Target: the phosphatase domain-containing protein of the polynucleotide kinase (PNKP) type from Aeromicrobium.

Target sequence: MSESRPAVLFDLDGTLCDTRSIEHLVTGDEPDYRAFHAASARCPADPVVAEAARAAHREGRAVVIVSSREFIWRDLTMDWLVSHEIPYDGLYLRYSSDFRPAAVVKAELLGHVREDGFRPVAAWENHDAILDLWRESGIAEVHDARVESAQSP

Starting minibinder: MLRDRVRKALAEELEANGISKREQIIAYDAVMALVRALEAADSGLSDDEKMEIIRGKIQQIIDEAKAAQ

Computed backbone of the complex, before any changes:
């Protein structure tokens, strides 16, 4: 008998959280990530991705958030998920003072996810490097939010 | 404001005391539960007074983490 729970991984910024209105804070000449993460509290959920999370929950799959957002924003992140009624069974973030690329961070977080008893069977993400990471990590169903969300053109 | 000060202080103290990454999650959640309780209470406490209470909690958590080694 497998002791692991089937899980769906969800990226946060640009995937579950529609951050388009605040992207200018981090795409210009002087990126301000503190302002970006503070402002993300007021961003709406993407209705397509949020429903995917709720559907996964109703189907008995664990909902696991995996984000390169810094750990210091964990309280803000938890408040945001609750306010948008997004169920979650795990929340995995970049540790404080960890400046490594997002792909390196998320590869490590996937290890923690599996260690904690989750078995990722699907994932939602918006960055090529992470989509590739998930596909190479044995996750059978990988969703590109740039194509499959309300945020897509 | 209060949460920004707490985030900074907590990160600094946990790193300075070599608290493991996994134990930092537990500590952060415990401290932020206190922060939420202080924010919800109509106590009349200033942010500085609330911060003093929170720093005490941070020190308690660090002391307990070191004692459990």
């Amino acid at each position: 008998m497998s002791e692991s729970r089937p899980a769906v991984l969800f990226d946060l910024d640009g995937t579950l959280c529609d951050t388009r209105s605040i992207e200018h804070l981090v795409t210009g000449d002087e990126p301000d990530y503190r302002a970006f993460h503070a402002a993300s509290a007021r961003c709406p959920a993407d209705p397509v991705v949020a429903e995917a999370a709720r559907a996964a929950h109703r189907e008995g799959r664990a909902v696991v958030i995996v984000s390169s957002r810094e750990f210091i924003w964990r309280d803000l992140t938890m408040d945001w998920l609750v306010s948008h009624e997004i169920p979650y069974d795990g929340l995995y973030l970049r540790y404080s003072s960890d400046f490594r690329p997002a792909a390196v961070v998320k590869a490590e977080l996937l290890g923690h996810v599996r260690e904690d008893g989750f078995r990722p069977v699907a994932a939602w993400e918006n960055h090529d490097a992470i989509l590739d990471l998930w596909r190479e990590s044995g996750i059978a169903e990988v969703h590109d939010a740039r194509v499959e969300s309300a945020q897509s053109p | 404001m209060l949460r920004d000060r707490v985030r900074k202080a907590l990160a600094e103290e946990l790193e300075a005391n070599g608290i493991s990454k996994r134990e930092q999650i537990i500590a952060y959640d415990a401290v932020m539960a206190l922060v939420r309780a202080l924010e919800a209470a109509d106590s009349g406490l200033s942010d500085d007074e609330k911060m003093e209470i929170i720093r005490g909690k941070i020190q308690q958590i660090i002391d307990e983490a070191k004692a459990a080694q």

All structures and binding changes described here are computed predictions, not experimental observations.

## Round 1

The binder's Arg22 forms a salt bridge with target Asp116. Its Tyr28 lies against target Phe71, Ile72 and Arg74, hydrogen-bonding to Asp75 and the Ile72 backbone. What does R22N/Y28Q, in helix 2, do to binding?

Prediction: It weakens binding. No reliable bound structure emerges, and losing either the charge or the ring could be responsible.

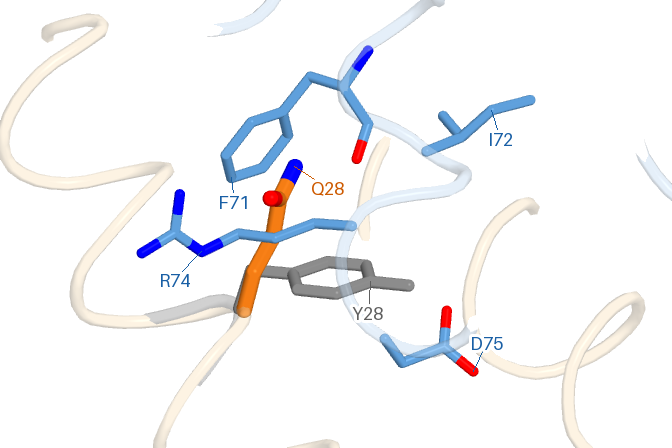
Y28Q overlaid on the earlier pose near Phe71, Ile72, Arg74 and Asp75, with the old side chain gray, the new orange and target residues blue. These views use one predicted model apiece and draw its polar contacts as dashes; the text goes by what most predictions agree on, which may be fewer bonds.

## Round 2

Y28H alone changes the same tyrosine. Would swapping the working design, still the starting sequence, for this variant improve binding?

Prediction: No, a setback. The binder's placement is uncertain. In this background, the smaller histidine may not replace tyrosine's contacts.

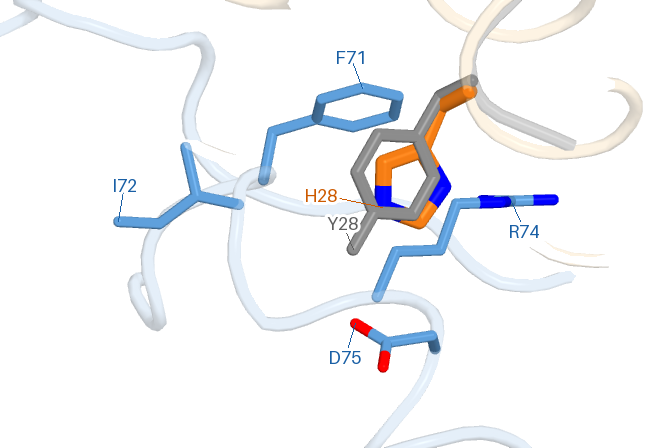
Y28H overlaid near target Phe71, Ile72, Arg74 and Asp75.

## Round 3

Ile25, in the binder's helix 2, rests against target Phe71 and Tyr95. After I25T, how well does this binder bind?

Prediction: Probably less well than before. The new contacts are unresolved, but small, polar threonine may cover those aromatic rings poorly.

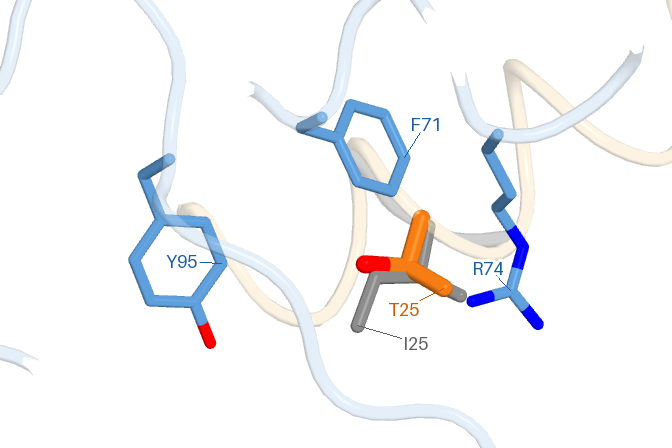
I25T overlaid near target Phe71, Arg74 and Tyr95.

## Round 4

Asp4, in the binder's helix 1, only grazes target Arg34 and Trp73. Does D4E weaken the interaction?

Prediction: Yes, it weakens it. Glutamate keeps the charge and adds length, and with no dependable structure, contacts do not explain the loss.

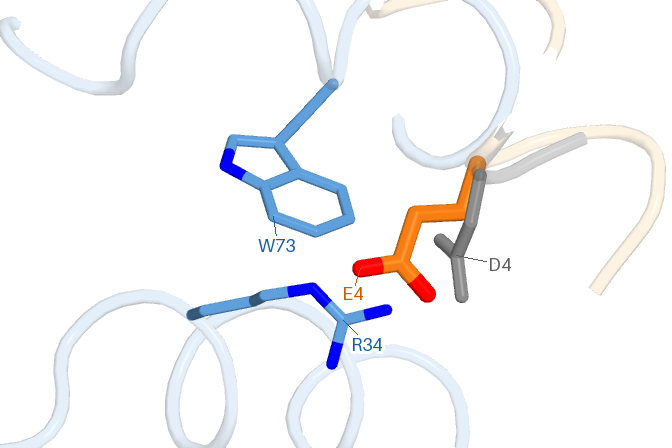
D4E overlaid near target Arg34 and Trp73.

## Round 5

The binder's Lys21, in helix 2, touches target Tyr95 near the like-charged Arg100. Its Ile25 meets target Phe71 and Tyr95. What does K21Y/I25E do to the strength of the complex?

Prediction: Nothing notable, so the working design stays. Binder Tyr21 contacts target Phe71, Tyr95 and Leu109 and hydrogen-bonds to the Leu93 backbone. Binder Glu25 touches target Phe71 and pairs with Arg74. Losses may offset these gains: binder Asp29 stops packing against target Arg74, and binder Arg36 loses its hydrogen bond to the target's Asp75 backbone.

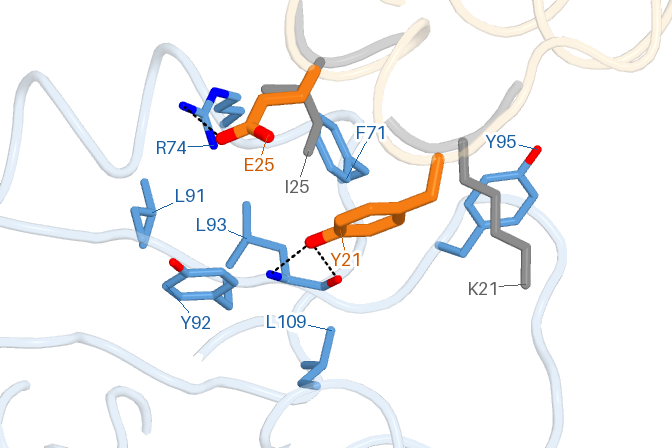
K21Y/I25E with target Phe71, Arg74, Leu93, Tyr95 and Leu109.

## Round 6

Binder Asp4 still makes only glancing contact with target Arg34 and Trp73. Would D4W be a gain or a loss for binding?

Prediction: A large gain, and D4W joins the working design. Tryptophan settles against target Arg34, Ile72 and Trp73. Its broad ring probably buries surface that neither acidic side chain can. That apparently outweighs losing binder Arg7's hydrogen bond to the target's Ile72 backbone and binder Asp29's packing against target Arg74.

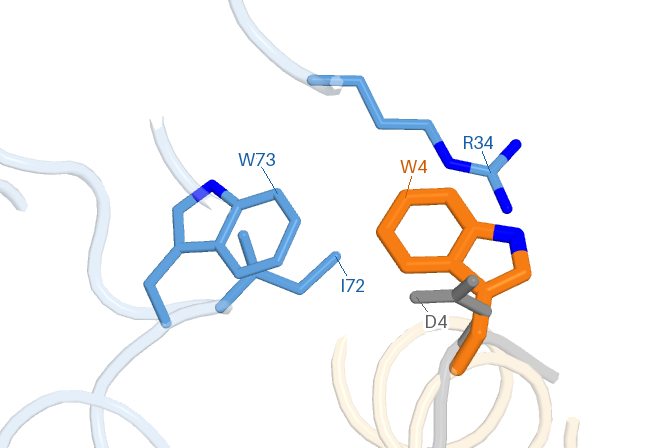
D4W with target Arg34, Ile72 and Trp73.

## Round 7

In helix 1, binder Arg3 forms salt bridges with target Asp75 and Asp79. Binder Arg7 pairs with target Asp75 and lies along Ile72 and Trp73. What does R3K/R7K do to binding?

Prediction: It weakens binding greatly, leaving no trustworthy pose. Charge is preserved, so arginine's reach and flat, hydrogen-bonding tip may matter at one or both positions.

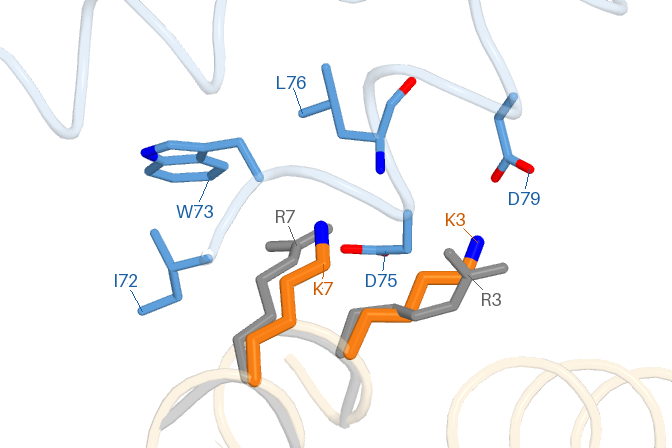
R3K/R7K overlaid near target Ile72, Trp73, Asp75 and Asp79.

## Round 8

In helix 2, binder Arg22 and Arg36 pair with target Asp116 and Asp79, respectively. Would swapping the working design for the R22K/R36E variant improve binding?

Prediction: No, a major setback. The bound arrangement is uncertain. Glutamate near target Asp79 plausibly causes repulsion, though the lysine edit may also contribute.

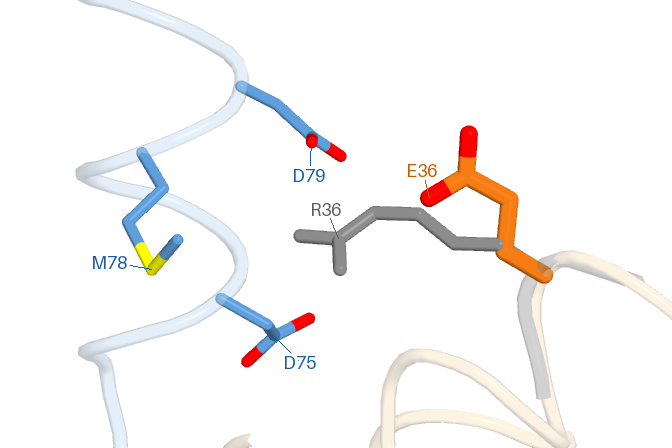
R36E overlaid near target Asp75, Met78 and Asp79.

## Round 9

With D4W in place, binder Tyr28 leans on target Phe71. After Y28H, how well does this binder bind?

Prediction: Probably far less well than before. No clear pose emerges. D4W alone apparently cannot compensate for the smaller, more polar ring.

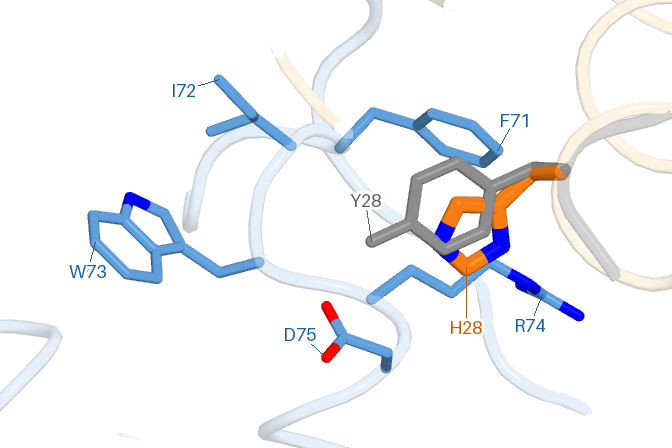
Y28H overlaid near target Phe71, Arg74 and Asp75.

## Round 10

Binder Ile25 and Tyr28 both touch target Phe71. Does I25V/Y28H weaken the interaction?

Prediction: Yes, severely, and the new contacts are unresolved. Both side chains shrink, but Y28H already causes a large loss by itself, so valine's effect is unclear.

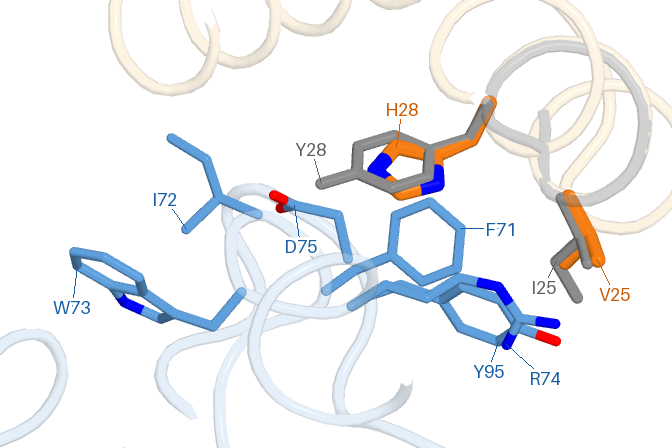
I25V/Y28H overlaid near target Phe71, Arg74 and Tyr95.

## Round 11

I25M/Y28I changes the same binder pair beside target Phe71. What does it do to the strength of the complex?

Prediction: It weakens it sharply, and the binder cannot be placed reliably. Both replacements are hydrophobic, which suggests that shape matters here as well as oiliness.

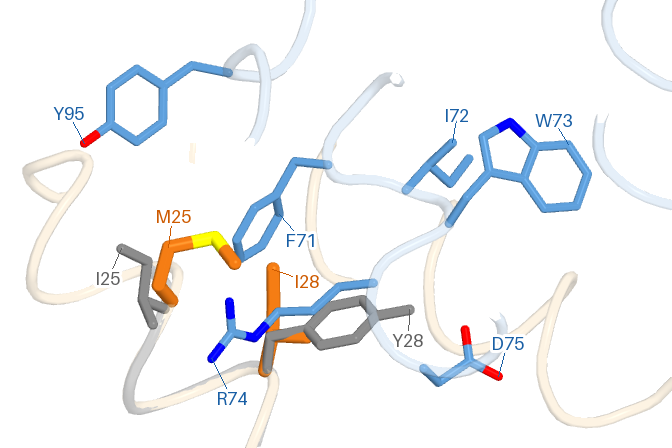
I25M/Y28I overlaid near target Phe71, Ile72 and Tyr95.

## Round 12

Met32, in the binder's helix 2, sits against target Asp75. Would M32F be a gain or a loss?

Prediction: A gain, and M32F is carried forward. Phenylalanine touches the same aspartate, while binder Asp29 gains contact with target Met78. The rigid ring may fill the space better than flexible methionine.

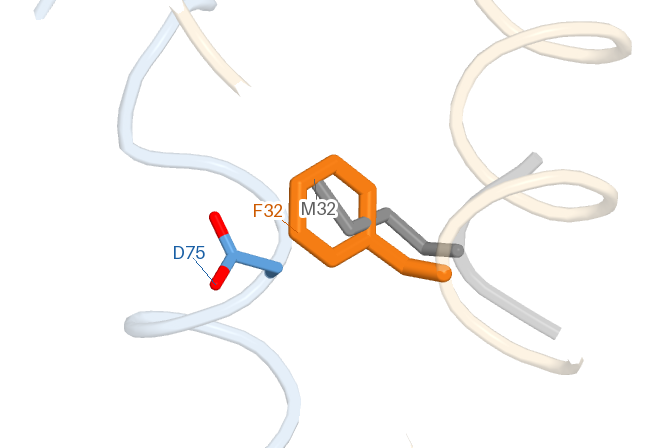
M32F with target Asp75.

## Round 13

Binder Ala11, in helix 1, has no consistent target contact, and binder Tyr28 touches target Phe71. What does A11L/Y28H do to binding?

Prediction: It strengthens binding, and both edits enter the working design. Leucine reaches target Ile72 and Ser96. Histidine contacts target Phe71, Arg74 and Asp75, hydrogen-bonding to the Asp75 backbone, and binder Arg7 now also packs against that aspartate. The added leucine, the earlier M32F or both may make histidine workable here, but no variant separates their effects.

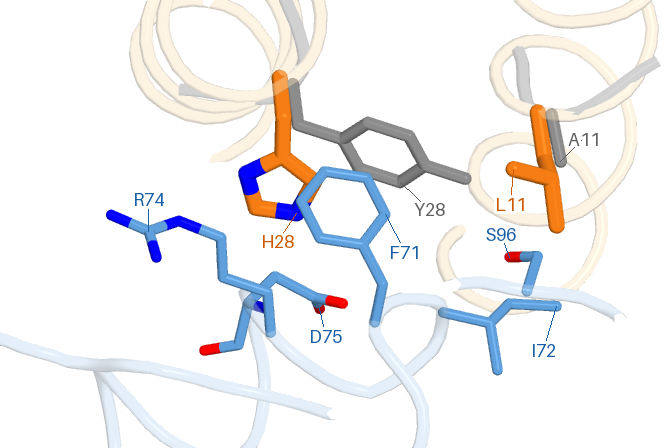
A11L/Y28H with target Phe71, Ile72, Arg74, Asp75 and Ser96.

## Round 14

Binder Arg7 lies across target Ile72, Trp73 and Asp75, keeping its salt bridge. Binder Lys21 touches target Tyr95. Would swapping the working design for the R7V/K21L variant improve binding?

Prediction: No, a large setback, with no convincing pose. Valine cannot form the salt bridge, a likely cost, though leucine's share is unknown.

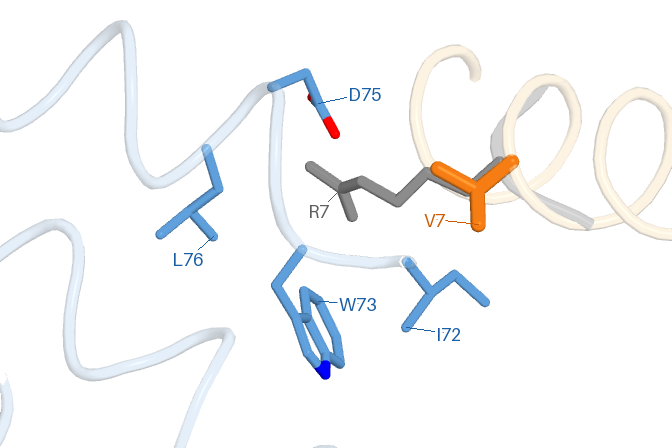
R7V overlaid near target Ile72, Trp73, Asp75 and Leu76.

## Round 15

Binder Phe32 rests on target Asp75. After F32Y, how well does this binder bind?

Prediction: Probably much less well than before. The added hydroxyl may be crowded or buried without a partner, but no reliable structure confirms this.

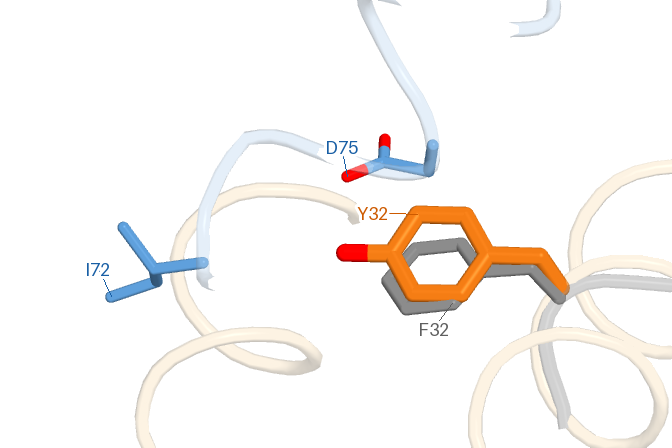
F32Y overlaid near target Ile72 and Asp75.

## Round 16

Binder His28 contacts target Phe71, Arg74 and Asp75, with its backbone hydrogen bond. Binder Asp29 pairs with target Arg74 and touches Met78. Does H28W/D29N weaken the interaction?

Prediction: Yes, greatly, and the binder shifts. Tryptophan meets target Phe71, Arg74 and Met78, while asparagine touches target Gly90 and hydrogen-bonds to the Leu91 backbone. Binder Arg7, Arg22 and Ile25 reach target Asp79, His112 and Tyr92, respectively. However, binder Arg3 loses its salt bridges and binder Trp4 leaves target Arg34. Extra bulk, lost charge or both may displace the binder.

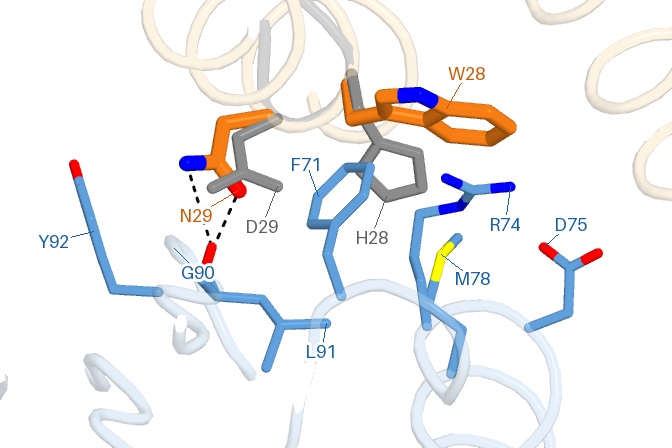
H28W/D29N near target Phe71, Arg74, Met78, Gly90 and Leu91, with the old binder overlaid on the new pose.

## What the predictions favor

The best design carries D4W/A11L/Y28H/M32F and is predicted to bind far better than the start.

Final sequence: MLRWRVRKALLEELEANGISKREQIIAHDAVFALVRALEAADSGLSDDEKMEIIRGKIQQIIDEAKAAQ

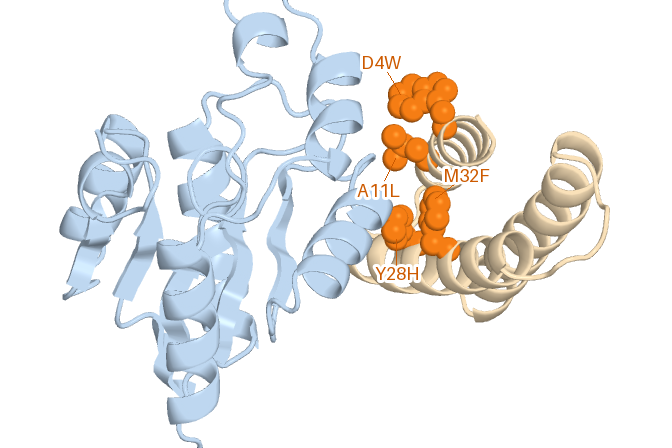
The final complex, with the target pale blue, the binder pale orange and the changed side chains as orange spheres.

The predictions favor hydrophobic cover around target Ile72 and Trp73. Tryptophan at binder position 4 is the clearest gain, and leucine at 11 extends that cover. They also favor arginines at binder positions 3, 7 and 36, facing target Asp75 and Asp79. Binder Arg22 and Asp29 add salt bridges to target Asp116 and Arg74, though none of these charged positions is edited alone.

Binder position 32 does best with phenylalanine. Position 28 suits an aromatic ring against target Phe71: tyrosine, or histidine when accompanied by binder Leu11 and Phe32.

In the binder, the predictions argue against glutamate at 4, threonine at 25 and tyrosine at 32. On the less direct evidence of paired edits, they also discourage replacing the interface arginines or Asp29, and placing glutamine, isoleucine or tryptophan at 28.